Side-chain replacements in an antibody Fv designed against a RidA family protein

The target was a RidA family protein from Actinomycetes: MTLPFSTYRRAGNLVFLSGDVGFDKNGELVAGGLAAETTQTLANIDTKLQDLGLGLADVVSLTCYVTDITDKATMDGAYLEAFQGLPLPTRTTIEVSALPAGLSLEITAVAFDTGR

The starting Fv, with its heavy chain (HC) and light chain (LC) each numbered sequentially, was: VH: EVQLVESGPALVKPTQTLTLTCSFSGFSLDTDELIVSWIRQPPGKALEWLALILYLRGGNYITYSSSLKTRLTISKDTSKSQVVLTMTNMDPVDTATYYCARLIIGSTSNDKGFGLWGRGTLVTVSS VL: QPVLTQPPSASGTPGQRVTISCSGSSSNIGKMGVSWYQQVPGTAPKLLIYGNKKHHSGVPDRFSGSKSATSASLAISGLQSEDEADYYCAASDKYHPLGWVFGGGTKLTVL

Predicted starting complex, target first:
């Protein structure tokens, strides 16, 4: 069955990724709450980018959707650790009433392919 | 009409692996609207949540009870419209009625509950 | 060590109002929605309340739910003999938002 959306799309040198969430390689939601979910979500984004010859360093923009904005500082800590030593992208964080499957966090990313 | 029916062995010996199936009618297993859990209840005791499986963006995702995680596997068999639970190393304390149930989610993340249940299947673990 | 604590029993007479409590923690009831289930002996559980206070389809208005801090309550007004059943609360946890715990259950007797 085909998905009603693309995993990524290129527009010139920009790469737009579908949103990602905190499931690990075994399909399990990582334990530890928003900090662990942020770490795993960014790792999943990095993995998708590596399949394209890119990485987190190539991310120019992130949009972070959370269901509880009062936990933003927890997300920020994990986010900064994941980007340690890398240029920081632009970022917007928004509280939403719900995410698919009742999840707490989703992140979308736009990357720039510097080899173009 | 949507229905859930559990099936599996009525009797299992200690140390054996239990396999239970939850059969569905009236919807597709490959839809974001379907979230299924297994929940058990030992005779005369409380409900205990075991595992959950969901379909999201082309992938199947799972969560287990932390205390039972090493013994549980949940999966789906799309060709048979079934969700399958296996539980290893069965012990007499695992004697229970096993239910499958559909999680419903409303307009906010906090609007969740198990809105549709099967009738349950009793599994007795005895030597 | 129960994660969600309910009184093991409750009772009332027809027409009375009965309240069943469910005590949890800041990470479950304090942050997550509570659902309530009715189980008539010999049958599967039935969803009554979700999202703390929302009625599932077909549930009479005399059932109501509420939450304060880390504790939730199910109230049954106008108690009827068919309300005699076991009642369970359940919630997920902000550290495991797809995981669930049930309370120990409350046996309601209608006298």
């Amino acid at each position: 069955m085909t998905l009603p959306f693309s995993t990524y799309r290129r527009a010139g040198n920009l790469v737009f990724l579908s949103g990602d969430v905190g499931f690990d390689k075994n399909g399990e939601l990582v334990a530890g709450g928003l900090a662990a979910e942020t770490t795993q979500t960014l790792a999943n984004i990095d993995t998708k980018l590596q399949d394209l010859g890119l990485g987190l360093a190539d991310v120019v923009s992130l949009t972070c959707y959370v269901t509880d904005i009062t936990d933003k500082a927890t997300m920020d800590g994990a986010y900064l650790e994941a980007f340690q030593g890398l240029p920081l992208p632009t970022r917007t964080t928004i509280e939403v009433s719900a995410l698919p499957a009742g999840l707490s966090l989703e992140i979308t990313a736009v990357a720039f392919d510097t080899g173009r | 009409e949507v229905q859930l029916v559990e099936s599996g062995p009525a009797l299992v010996k200690p140390t054996q692996t239990l396999t239970l199936t939850c059969s569905f009618s009236g919807f597709s297993l490959d839809t974001d609207e379907l979230i299924v859990s297994w929940i058990r209840q030992p005779p005369g005791k409380a409900l205990e949540w075991l595992a959950l499986i969901l379909y999201l963006r082309g992938g199947n995702y799972i969560t287990y009870s932390s205390s039972l995680k090493t013994r549980l596997t949940i999966s789906k068999d799309t060709s048979k419209s079934q969700v399958v639970l296996t539980m290893t190393n069965m012990d007499p304390v695992d004697t229970a009625t096993y239910y499958c149930a559909r999680l419903i989610i409303g307009s906010t993340s906090n609007d969740k509950g198990f809105g549709l249940w099967g009738r349950g299947t009793l599994v007795t673990v005895s030597s | 060590q129960p994660v969600l604590t309910q009184p093991p029993s409750a009772s009332g007479t027809p027409g009375q109002r009965v309240t069943i409590s469910c005590s949890g923690s800041s990470s479950n009831i304090g942050k997550m929605g509570v659902s309530w289930y009715q189980q008539v002996p010999g049958t599967a559980p039935k969803l009554l309340i979700y999202g703390n206070k929302k009625h599932h389809s077909g549930v009479p208005d005399r059932f109501s739910g509420s939450k304060s801090a880390t504790s939730a309550s199910l109230a049954i007004s106008g108690l009827q003999s068919e309300d005699e059943a076991d009642y369970y609360c359940a919630a997920s946890d902000k550290y495991h938002p797809l995981g669930w715990v049930f309370g120990g259950g409350t046996k309601l007797t209608v006298l």

None of these binders was made or assayed, and all structures and effects on binding are computed predictions.

The first design combined HC Gly59Lys + HC Thr108Ser + LC Leu98Phe. HC Gly59, in CDR-H2, had no stable target contact, HC Thr108, in CDR-H3, grazed target Ser97 and Ala98, and LC Leu98, in CDR-L3, lay against target Phe23, Leu29 and Leu103. Predicted affinity rose, and this became the parent sequence. HC Lys59 also lacked a stable contact, HC Ser108 hydrogen-bonded to the target Ser97 backbone, and LC Phe98 rested on target Leu29 and Leu103. Elsewhere, HC Glu33 engaged target Pro100 and Ala101, while HC Tyr64 left target Glu28. The gain could not be assigned to any one replacement.

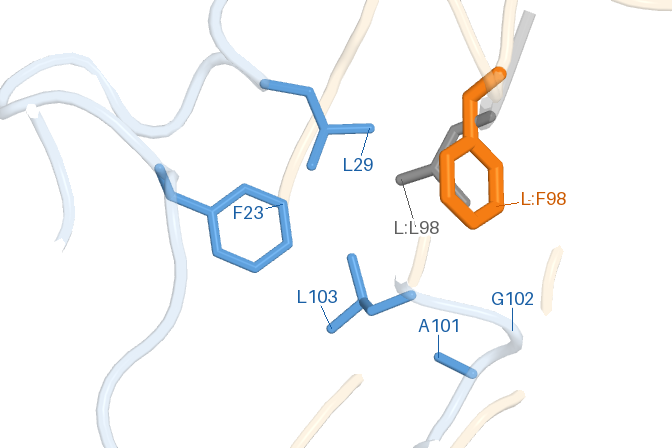
LC Leu98Phe near target Phe23, Leu29 and Leu103, with the old side chain gray, the new one orange and target residues blue. In every panel, a dashed line is a polar contact in that particular model; a bond that most other predictions lack is treated as absent in the text.

LC Tyr95Phe altered a CDR-L3 residue that lay against target Gly32 and made backbone-to-backbone hydrogen bonds with Gly32 and Gly33. Predicted affinity was essentially unchanged, and the parent sequence stayed. Phenylalanine retained only the bond to Gly32, suggesting that the tyrosine hydroxyl and the lost contacts mattered little.

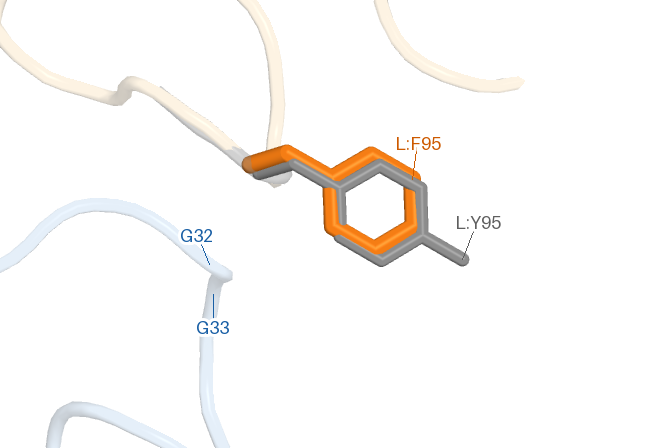
LC Tyr95Phe beside target Gly32 and Gly33.

Next came HC Ser109Trp in CDR-H3. The serine paired its backbone with that of target Ser97, hydrogen-bonded to the backbones of target Leu99 and Leu103, and touched Gly102. The replacement was predicted to weaken binding greatly and was discarded. Tryptophan kept the backbone pairing and lay against target Thr67 and Ser97, but lost the other contacts. Its large indole was probably hard to accommodate so close to the target's main chain.

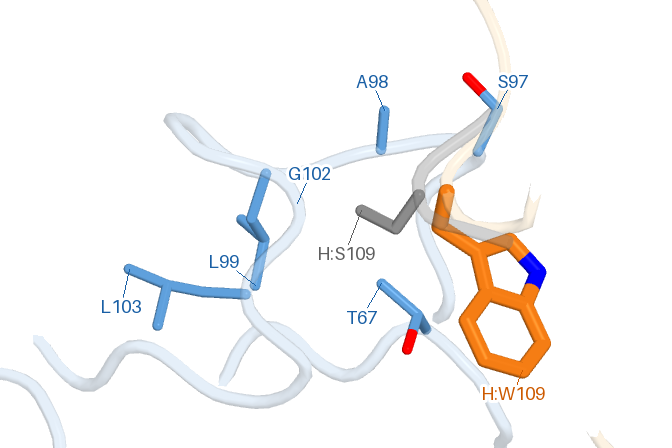
HC Ser109Trp near target Thr67, Ser97, Leu99, Gly102 and Leu103.

LC Pro97Tyr replaced a CDR-L3 proline that only brushed target Glu37 and Ser104. Predicted affinity held about level, so the proline remained. Tyrosine packed against target Leu29, Glu37, Leu103 and Ser104, and hydrogen-bonded to Glu37 and Ser104. These additions may have been offset by the cost of stripping water from polar groups.

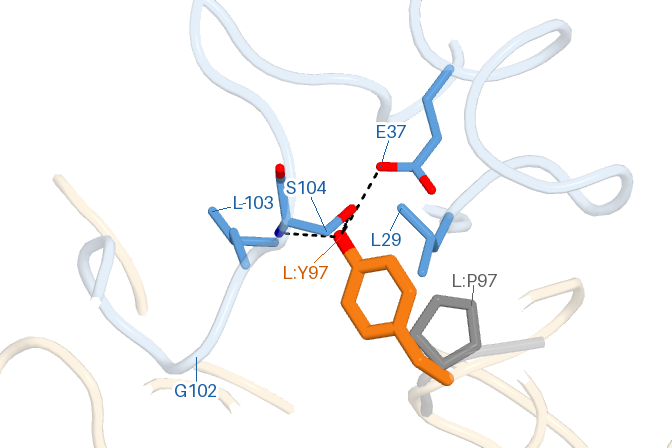
LC Pro97Tyr among target Leu29, Glu37, Leu103 and Ser104.

LC Pro97Ile put a branched aliphatic side chain in place of the same lightly engaged proline. This was predicted to strengthen binding, and the design became the parent sequence. Isoleucine settled against target Leu29 and Leu103, and neighboring LC Phe98 now reached target Phe23. It probably covered the leucines without burying a polar group, as tyrosine may have done.

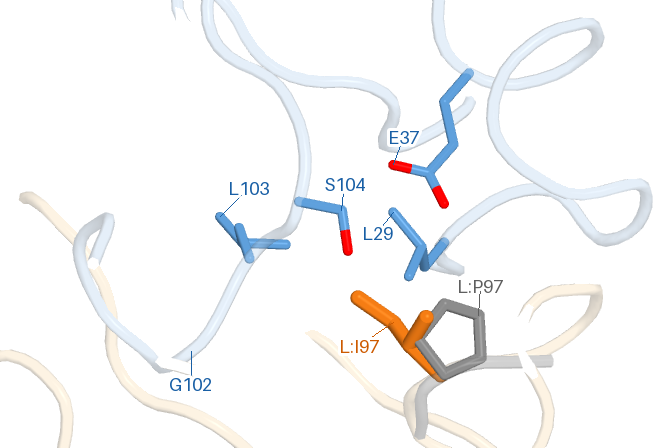
LC Pro97Ile near target Leu29, Glu37, Leu103 and Ser104.

HC Arg57Lys changed a CDR-H2 residue that lay against target Phe5 and formed a salt bridge with target Glu106. Predicted affinity fell, and arginine was retained. Lysine kept both interactions and added a hydrogen bond to the target Gly19 backbone. However, HC Glu33 lost its packing on target Pro100 and Ala101, and LC Phe98 lost target Phe23. Positive charge alone seemed insufficient, perhaps because arginine's longer reach and flat guanidinium group seated the Fv better.

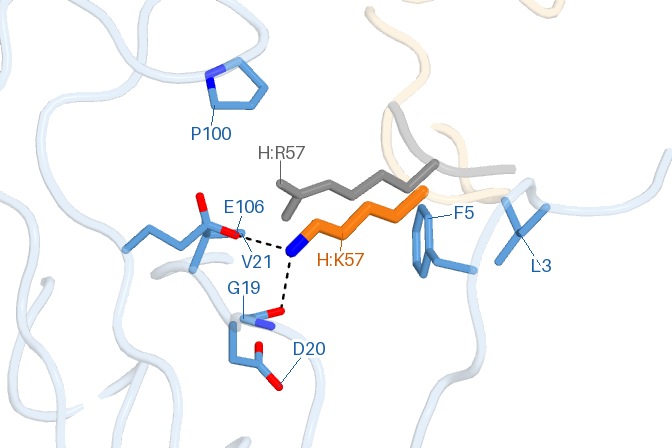
HC Arg57Lys near target Phe5, Gly19 and Glu106.

HC Arg57Phe offered an aromatic ring where the arginine met target Phe5 and Glu106. The replacement was predicted to weaken binding and was not kept. Phenylalanine still touched Phe5 but could form no salt bridge. Together with the lysine result, this suggested that the site favored both arginine's charge and its shape.

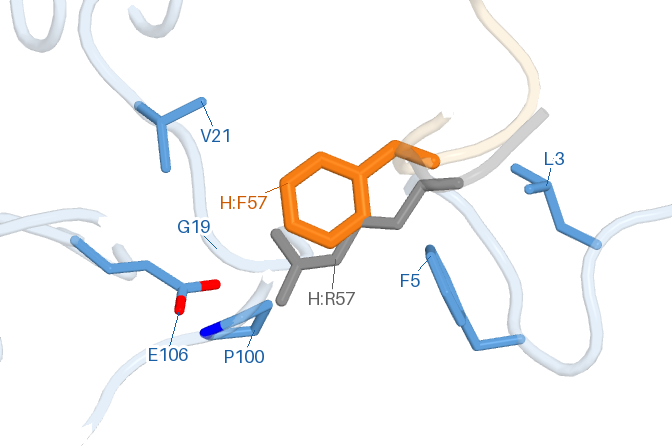
HC Arg57Phe near target Phe5 and Glu106.

Another design joined HC Ser109Asn + LC Ile97Tyr + LC Phe98Leu. In the parent sequence, the serine bonded to the backbone of target Ser97, Leu99 and Leu103, both LC residues covered target Leu29 and Leu103, and LC Phe98 also met Phe23. Predicted affinity dropped, and the set was left behind. HC Asn109 kept the serine's hydrogen bonds and added one to the target Gly102 backbone. LC Tyr97 extended to target Glu37 and Ser104, while LC Leu98 lost target Leu103. HC Ser108 also lost its bond to target Ser97, among other shifts. Giving up the isoleucine may have contributed, but the individual effects could not be separated.

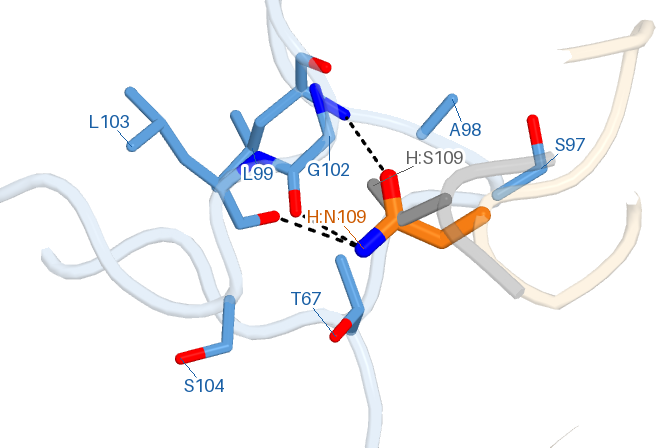
HC Ser109Asn near target Thr67, Ser97, Leu99, Gly102 and Leu103.

HC Lys112Gly removed a CDR-H3 side chain that touched target Gly102 and hydrogen-bonded to its backbone. Predicted affinity fell steeply, and the lysine stayed. The complex could not be modelled reliably, so the new contacts were unknown. The lost bond and glycine's added flexibility were both possible causes.

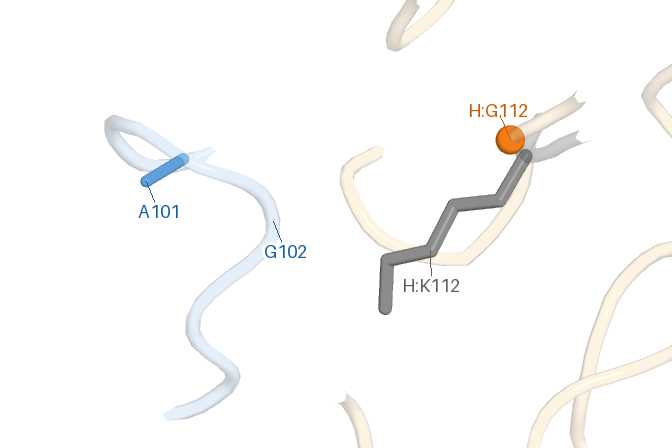
HC Lys112Gly beside target Ala101 and Gly102.

HC Ser109His returned to the serine that bonded to the backbone of target Ser97, Leu99 and Leu103. It made no clear difference to predicted affinity and was not adopted. Histidine touched target Thr67 and hydrogen-bonded to the Ser97 backbone, but gave up Leu99, Gly102 and Leu103, while HC Ser108 lost its bond to target Ser97. The serine's bonds to the leucines therefore appeared replaceable. Tryptophan had lost them too, so its penalty more likely reflected its bulk or its failure to supply a substitute bond.

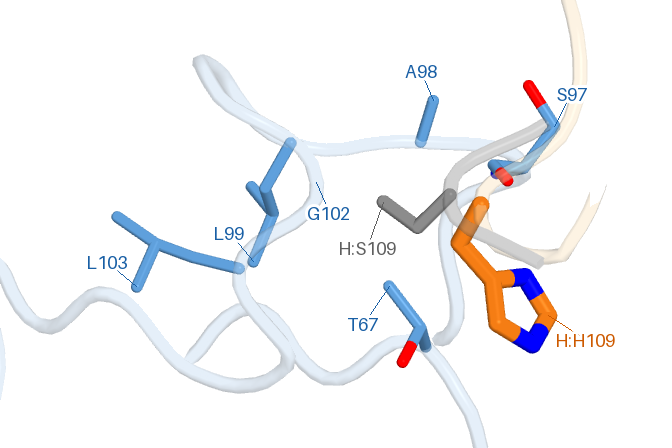
HC Ser109His near target Thr67, Ser97, Leu99 and Leu103.

HC Ile35Gln + LC Tyr95Ile + LC Phe98Asn followed. HC Ile35, in CDR-H1, skimmed target Ala101, LC Tyr95 bonded to target Gly32 and Gly33, and LC Phe98 covered target Phe23, Leu29 and Leu103. The combination was predicted to weaken binding severely and was dropped. HC Gln35 gained a hydrogen bond to the target Ala101 backbone, but LC Ile95 and LC Asn98 made only glancing contact, and LC Lys31 lost its bond to target Thr70. A small polar amide is a poor match for a hydrophobic patch, although any of the replacements could have contributed.

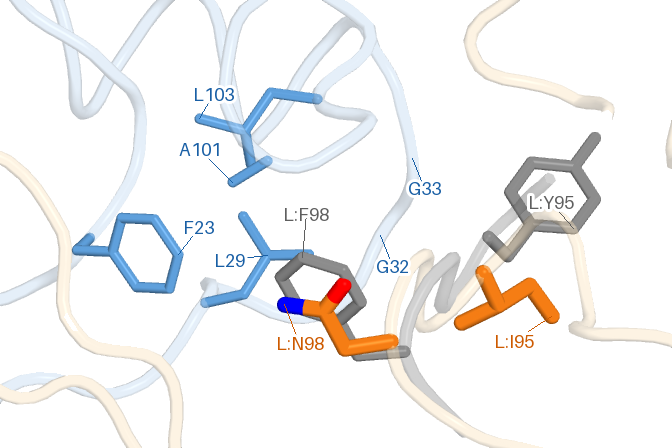
LC Phe98Asn and LC Tyr95Ile near target Phe23, Leu29, Gly32, Gly33 and Leu103.

HC Leu56Ile exchanged a CDR-H2 leucine resting on target Ala101 for its isomer. Predicted affinity fell sharply, so leucine was kept. Isoleucine still touched Ala101, but HC Leu54 no longer did, and LC Phe98 lost target Phe23. Branching nearer the backbone may have disturbed the loop, though the contacts did not fully explain so large a loss.

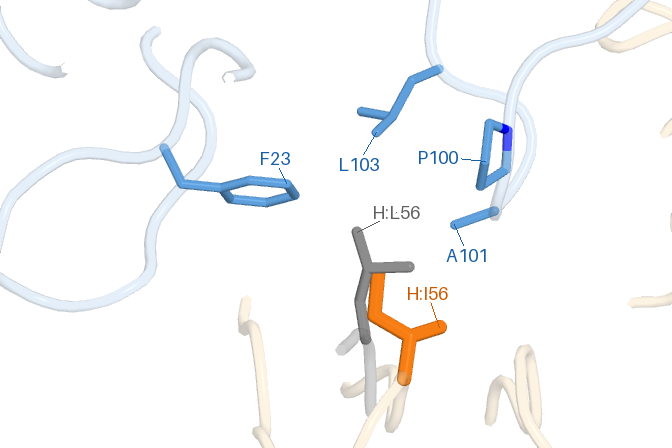
HC Leu56Ile near target Phe23, Pro100, Ala101 and Leu103.

LC Gly99Leu added a side chain at a CDR-L3 position with no persistent target contact. Predicted affinity rose, making this the parent sequence. The leucine had no lasting contact either, but LC His96 now lay against target Leu29 and hydrogen-bonded to its backbone. The benefit was probably indirect, since replacing a flexible glycine can help hold a loop in a useful shape.

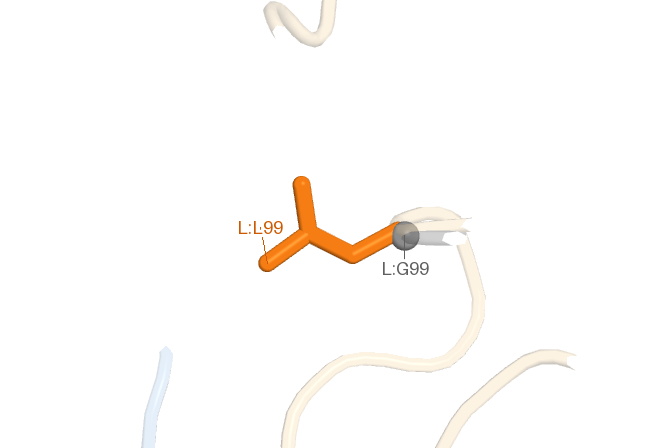
LC Gly99Leu, with no target residue near enough to be drawn.

In HC Ile35Leu + HC Arg57Leu + LC Ile97Tyr, the outgoing residues had, respectively, grazed target Ala101, met target Phe5 and Glu106, and covered target Leu29 and Leu103. A large fall in predicted affinity followed, and the parent sequence stood. HC Leu35 remained marginal, and HC Leu57 touched target Phe5 without the salt bridge. LC Tyr97 added hydrogen bonds to target Glu37 and Ser104, while LC His96 lost target Leu29. The result fitted the earlier preferences for HC Arg57 and LC Ile97 without isolating either.

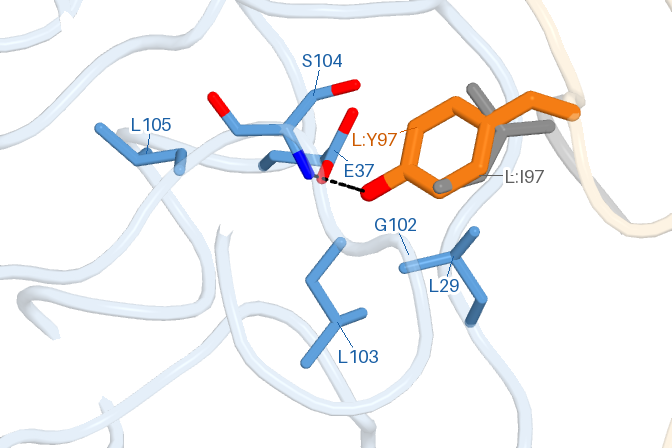
LC Ile97Tyr among target Leu29, Glu37, Leu103 and Ser104.

HC Tyr61Val shortened a CDR-H2 side chain that spanned target Phe23 and Gly27. It was predicted to weaken binding greatly and was set aside. Valine reached only Phe23, and although HC Leu56 also gained contact there, HC Glu33 lost its hold on target Pro100 and Ala101. The broad ring probably helped position the surrounding interface.

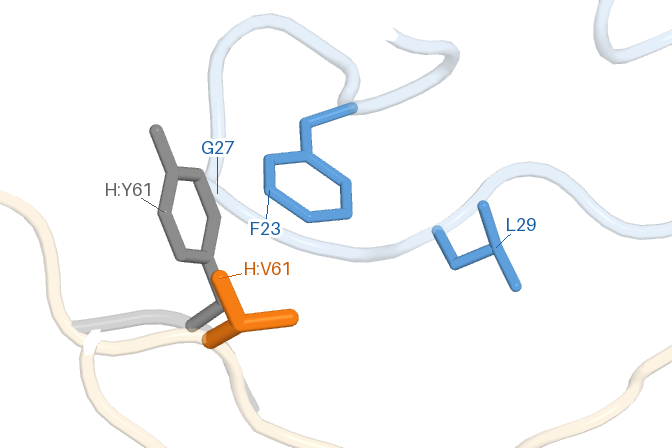
HC Tyr61Val near target Phe23, Gly27 and Leu29.

The best design overall carried HC Gly59Lys + HC Thr108Ser + LC Pro97Ile + LC Leu98Phe + LC Gly99Leu. Its predicted affinity was far above that of the starting Fv, and its interface was modelled with confidence.

Its sequence was: VH: EVQLVESGPALVKPTQTLTLTCSFSGFSLDTDELIVSWIRQPPGKALEWLALILYLRGKNYITYSSSLKTRLTISKDTSKSQVVLTMTNMDPVDTATYYCARLIIGSSSNDKGFGLWGRGTLVTVSS VL: QPVLTQPPSASGTPGQRVTISCSGSSSNIGKMGVSWYQQVPGTAPKLLIYGNKKHHSGVPDRFSGSKSATSASLAISGLQSEDEADYYCAASDKYHIFLWVFGGGTKLTVL

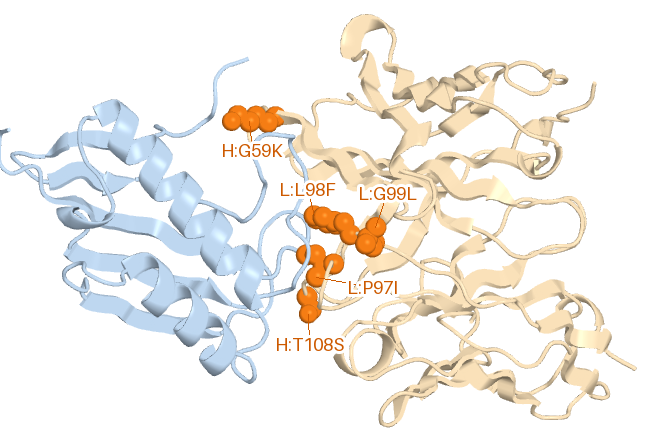
The whole final complex, with the target pale blue, the binder pale orange and side chains that differ from the start as orange spheres.

The predictions favored nonpolar cover for target Phe23, Leu29 and Leu103, supplied by LC Ile97 and LC Phe98, with LC Leu99 apparently supporting the loop and an aromatic ring at LC position 95. They favored arginine at HC position 57 for target Phe5 and Glu106, and tyrosine at HC position 61 over target Phe23 and Gly27. Along the target loop from Ser97 to Leu103, they favored leucine at HC position 56, lysine at HC position 112, and a modestly sized hydrogen-bonding residue, serine or histidine, at HC position 109. The salt bridges from HC Lys69 to target Glu28 and from LC Lys31 to target Asp68 persisted but were never varied. The predictions argued against tryptophan at HC position 109, against trimming HC Tyr61 or HC Lys112, and against assuming that similar residues were interchangeable at HC positions 56 and 57. Extra hydrogen bonds did not by themselves ensure higher predicted affinity.